The binder covers a surface where aromatic side chains lie among acidic and basic ones, spread over several strands and the loops beside them. This surface belongs to a CENP-V/GFA domain-containing protein from Pseudomonadota, and the binder is a nanobody.

Target sequence: MLKGACLCGAVAWTLRDVPDSATACNCTACRRYGALWAYGHENEDISITGETEPYIRGEGLSFNFCKTCGCVAFWRGLQVNQEGRRRMAVNLRLTEPGPISSLPIDHFDGLEKWEDLPRDGRCIQDIWF

Starting nanobody: QVQLQESGGGLVQAGGSLRLSCAASGNIDDDDLMGWYRQAPGKEREFVAGIFWGGYARYADSVKGRFTISRDNAKNTVYLQMNSLKPEDTAVYYCAVFDGFRHGRRGSKSYWGQGTQVTVSS

Every structure and outcome here comes from computer prediction, with nothing measured in a lab. Each candidate is compared with the baseline, the best design so far. Numbering is sequential along each chain and follows no antibody scheme.

## Position 108

What does S108N do in the binder's CDR3 loop? The candidate ranks higher and becomes the baseline. Serine forms a hydrogen bond with target D106, whereas asparagine makes no lasting contact, so the contacts leave the gain unexplained.

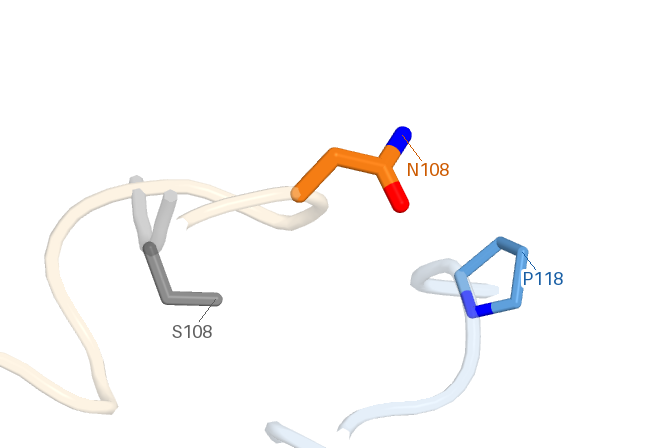
S108N near target P118, with the old binder overlaid on the new pose, the old side chain gray, the new one orange and the target blue. The close-ups each come from a single predicted structure, whose polar contacts are dashed; the description keeps to bonds found in a majority of the models.

## Leucine at 31

How does D31L fare in CDR1? It ranks lower. The aspartate forms hydrogen bonds with target H41 and N81 and lies against R87. Leucine's side chain cannot make such bonds, and the model finds no convincing binding arrangement, suggesting that this polar site is a poor home for a hydrocarbon.

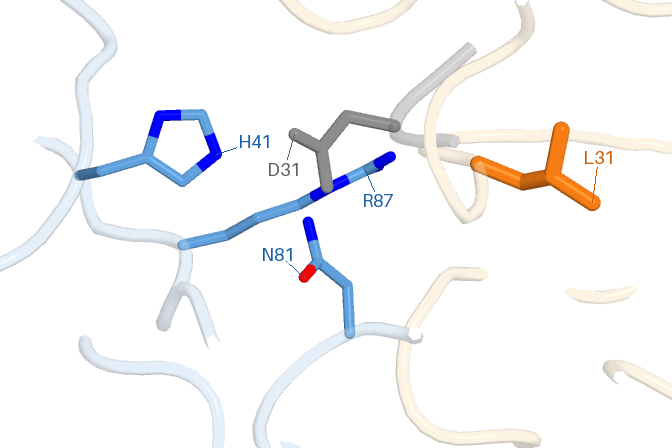
D31L beside target H41, N81 and R87.

## Asparagine at 31

What about D31N at the same CDR1 position? This candidate ranks far lower, and its placement on the target is uncertain. Asparagine keeps aspartate's size and can still form hydrogen bonds, but it is neutral. The negative charge probably matters here, beside target H41 and the positive R87.

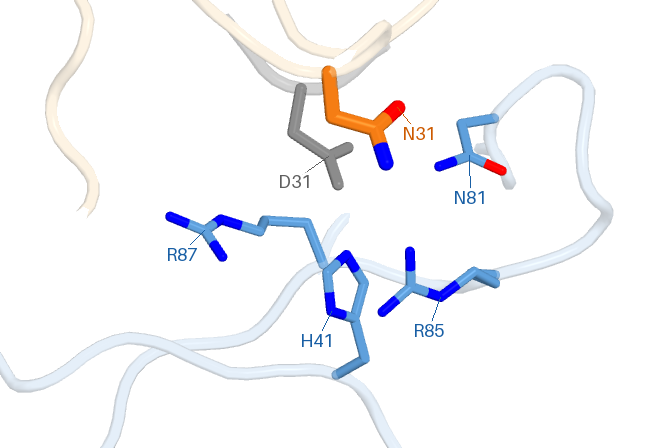
D31N overlaid on the baseline pose, with target H41, N81, R85 and R87.

## Positions 104 and 108

Where does the CDR3 pair G104N/N108R land? It ranks higher, and both mutations carry forward.

Binder G104 only grazes target D20, while N104 rests against P19, A38 and Y39 and forms hydrogen bonds to the backbones of D20 and Y39. Binder R108 adds a hydrogen bond to target T23 and salt bridges to D106 and D116, a natural match for a long, positive side chain. The binder also shifts, and neither mutation can claim the gain alone.

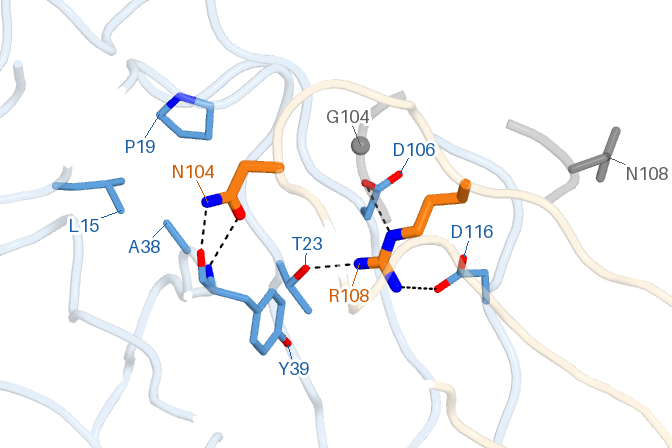
G104N/N108R with target P19, T23, A38, Y39, D106 and D116, the old binder overlaid on the new pose.

## Positions 30 and 54

What comes of D30P/G54D, in CDR1 and CDR2? The pair ranks lower. Binder D54 gains a salt bridge to target R57 and backbone hydrogen bonds to G58 and E59, while P30 trades aspartate's contacts with N81 and Q82 for Q79. The binder moves, breaking the hydrogen bonds from its D31 to target H41 and from its Y37 to W114. Those losses may outweigh the new bonds.

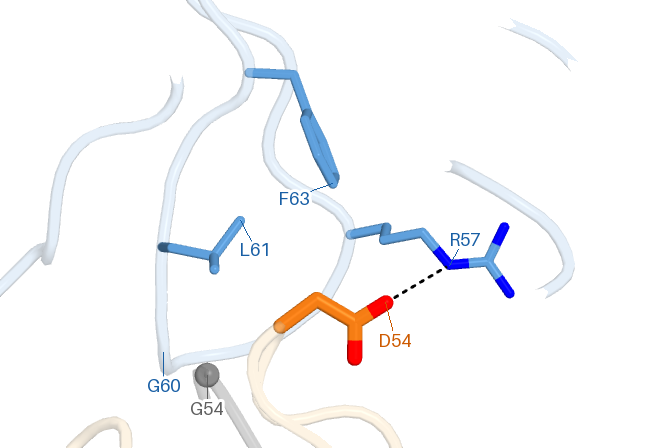
G54D near target R57, G60, L61 and F63, the old binder overlaid on the new pose.

## Position 56

Does Y56I in CDR2 change the ranking? It stays about level, so the baseline keeps tyrosine. Both side chains sit against target E59 and G60, which suggests that this contact needs neither the ring nor its hydroxyl.

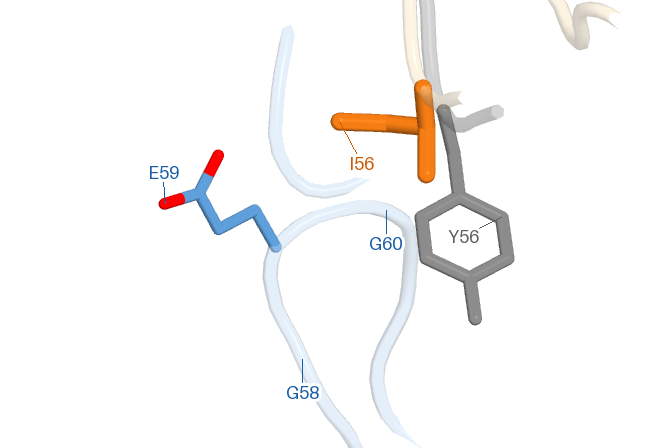
Y56I beside target G58, E59 and G60.

## Positions 31, 54 and 101

How does D31S/G54D/F101L, spanning all three CDRs, compare? It ranks far lower. In the baseline, binder D31 engages target H41 and R87, G54 skims Q79, and F101 nestles against Y39 and F108. The candidate has no reliable placement to inspect. Losing the charge at 31 could be enough to explain this, though the other mutations may contribute.

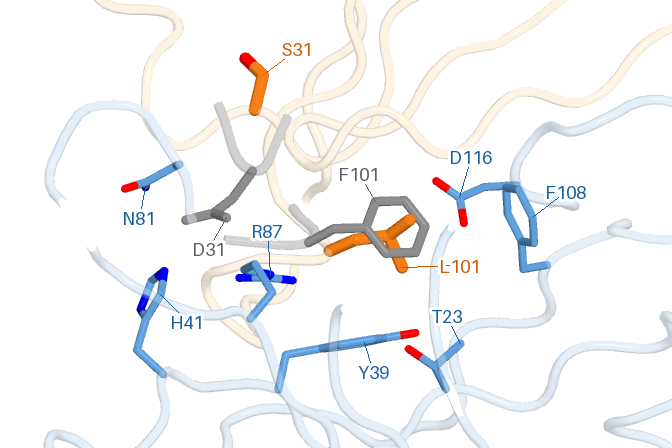
F101L and D31S among target Y39, H41, N81, R87 and F108.

## Positions 30, 100 and 103

What follows from D30A in CDR1 together with G100I/H103P in CDR3? The candidate ranks lower. Alanine stays near target N81 and Q82 but loses the hydrogen bond to Q82. Binder I100 and P103 reach target F108 and G40, where their predecessors have no stable contact. Elsewhere, binder L33 leaves target W114 and F98 leaves E115, a possible cost that cannot be pinned on one mutation.

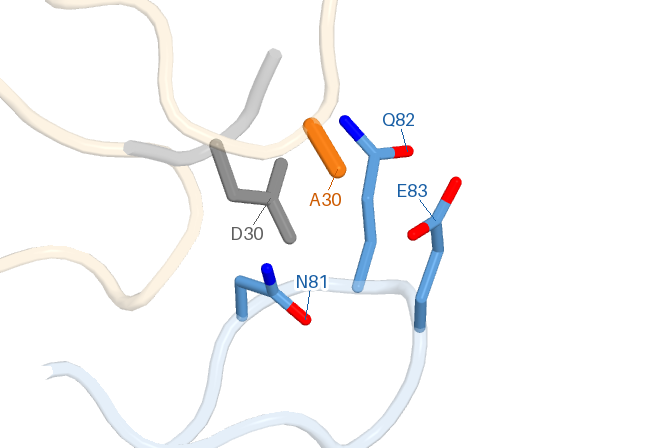
D30A beside target N81, Q82 and E83.

## Positions 52 and 105

What is the effect of F52L in CDR2 with R105Q in CDR3? The ranking hardly moves, and the baseline stands. Leucine preserves phenylalanine's hydrophobic contact with target W114, while glutamine gives up arginine's salt bridge to D17. Unless the two effects cancel, neither the ring nor that bridge seems essential.

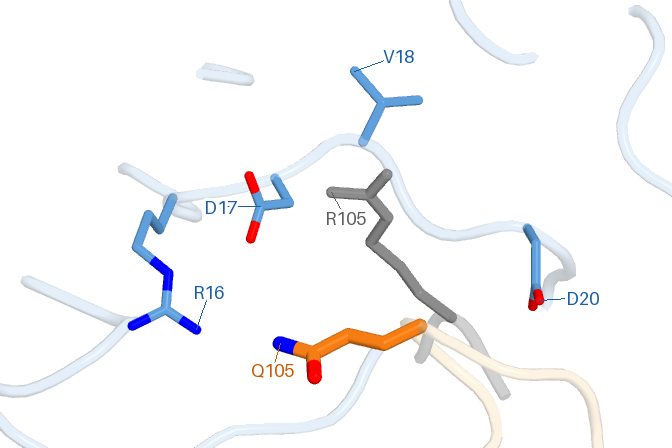
R105Q near target R16, D17, V18 and D20.

## Positions 58 and 103

How does R58K/H103P, in CDR2 and CDR3, turn out? This pair ranks higher and becomes the baseline.

Lysine stays against target W114 but drops arginine's hydrogen bonds to the backbones of G110 and L111. Proline settles against target Y39, G40, H41 and D45, where histidine has no firm contact. Binder D31 also gains a salt bridge to target R87, although binder N104 loses its hydrogen bonds. Proline may steady the loop, but H103P also appears in a lower-ranking combination, so any benefit seems to depend on context.

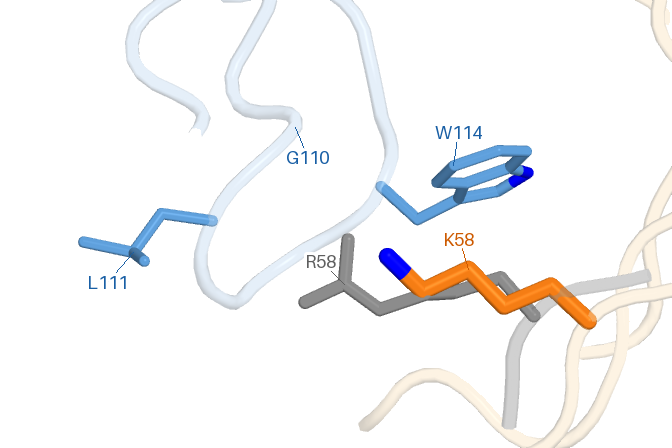
R58K beside target G110, L111 and W114.

## Position 54

What does G54V do in CDR2? It ranks lower. Glycine brushes target Q79 and V80, whereas valine presses against N81. Farther away, the binder loses packing between its Y37 and target W114, its R106 and target D20, and its W112 and target E115. The branched side chain may disturb how this baseline sits.

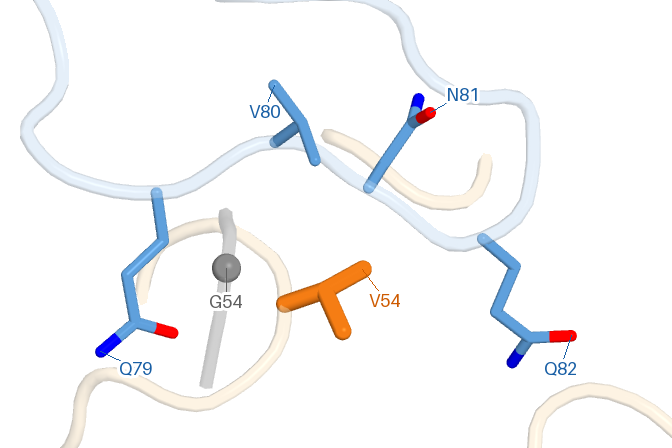
G54V near target Q79, V80, N81 and Q82.

## Positions 54 and 100

And how does G54V/G100I compare? It too ranks below the baseline. Binder V54 now meets target Q79, and I100 lies against T23 and F108, where glycine offers little contact. Binder F101, however, loses target F108 while gaining W75 and R87, and P103 leaves G40 and H41. Isoleucine may be displacing its neighbours as much as adding to the interface.

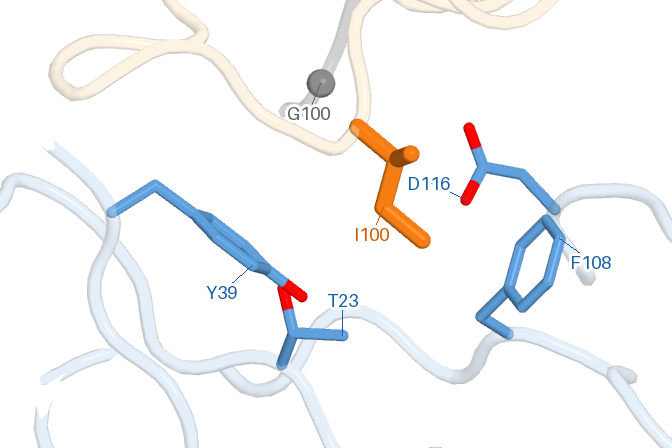
G100I among target T23, Y39, F108 and D116.

## Positions 98 and 108

What happens with F98W/R108L in CDR3? The candidate ranks far lower. Tryptophan keeps phenylalanine's contact with target E115 but not with D116. Leucine touches target F108 and forms a backbone hydrogen bond to D106, but arginine's two salt bridges and its bond to T23 disappear. Leaving the acidic patch without its positive partner is a likely cause, though tryptophan may share the blame.

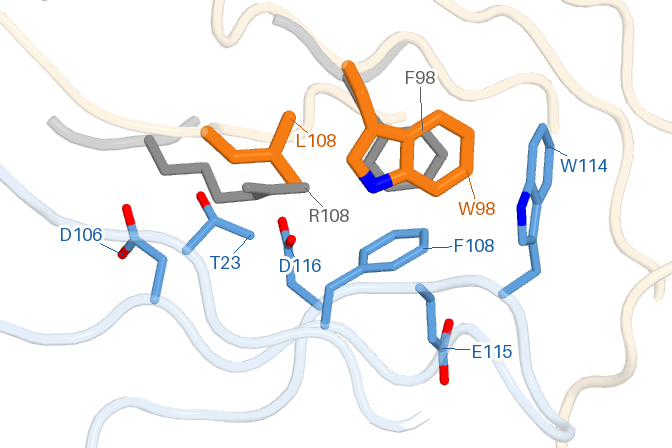
R108L and F98W with target T23, D106, F108, E115 and D116, the old binder overlaid on the new pose.

## Positions 31, 106 and 108

Where does D31T/R106A/R108V, in CDR1 and CDR3, end up? It ranks far lower, and the model cannot place it with confidence. The mutations remove the binder's salt bridges from D31 to target R87 and from R108 to D106 and D116, along with the arginine resting on target D20. Losing charge pairs at separate sites plausibly leaves too little to orient the binder.

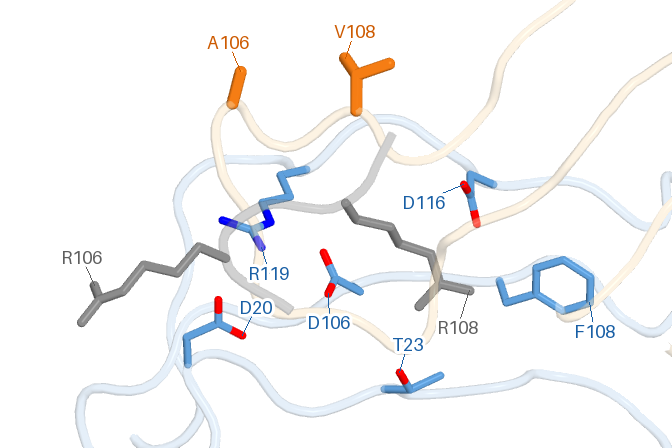
R108V and R106A overlaid on the baseline pose, with target D20, T23, D106 and D116.

## Positions 30, 54 and 100

What does D30A/G54V/G100I give? It ranks higher and becomes the baseline. Binder A30 loses the hydrogen bond to target Q82 and sits against N81 and E83. Binder V54 just grazes target Q79, while I100 fits against Y39 and F108. The binder shifts, and its G55 gains a backbone hydrogen bond to target G60.

Since G54V/G100I ranks lower against the same baseline, D30A makes the difference in this combination. Removing a negative charge near target E83 may let the binder settle differently. That alone is no guarantee, because the earlier candidates with alanine or proline at 30 rank lower.

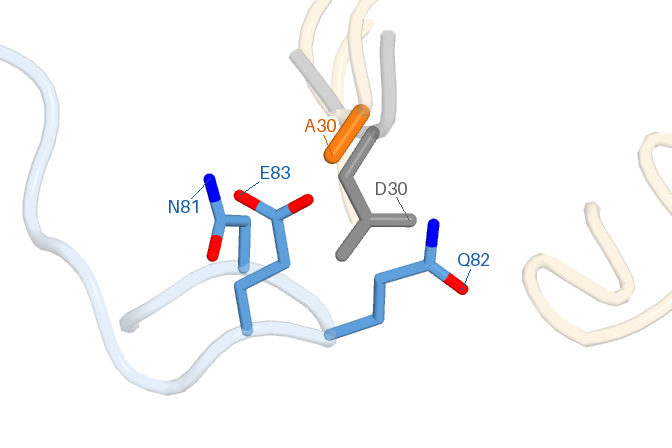
D30A next to target N81, Q82 and E83.

## What this target wants

The best design overall carries D30A/G54V/R58K/G100I/H103P/G104N/S108R. It ranks far higher than the starting nanobody, and its interface is predicted with confidence.

Its sequence is: QVQLQESGGGLVQAGGSLRLSCAASGNIDADDLMGWYRQAPGKEREFVAGIFWVGYAKYADSVKGRFTISRDNAKNTVYLQMNSLKPEDTAVYYCAVFDIFRPNRRGRKSYWGQGTQVTVSS

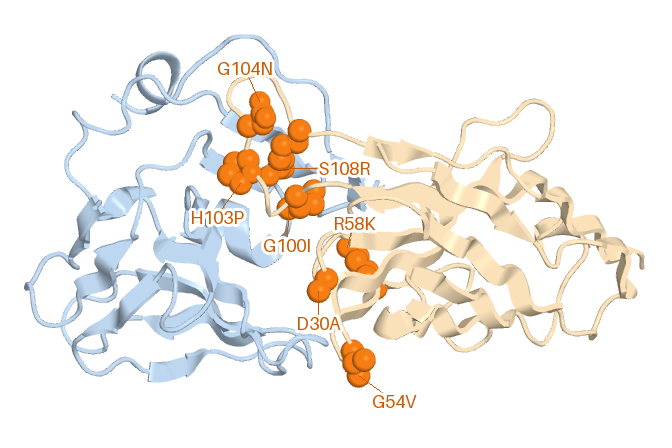
The final complex, with the target pale blue, the binder pale orange and side chains that differ from the start as orange spheres.

The predictions favor matching charges at two sites. The clearest is aspartate at binder position 31, facing target H41, N81 and R87. Every candidate that replaces it ranks lower, even with the similarly shaped asparagine. The other is arginine at binder position 108, bridging target D106 and D116, though that evidence comes only from combined mutations.

They also favor hydrophobic cover for the target's aromatic residues. Binder I100 and F101 share target Y39, W53 and F101 meet target W75, and L33, F47 and F52 gather around target W114. In the framework, binder Y37 bonds to the backbone of target W114 and R45 pairs with E115, though neither is varied here. Binder positions 52, 56 and 105 appear tolerant of the replacements tried.

The predictions argue against neutralizing binder position 31, making 108 hydrophobic, or adding bulk at 54 by itself. Alanine at 30 is favored alongside V54 and I100 in the design that already has K58 and P103, so these mutations are best judged together.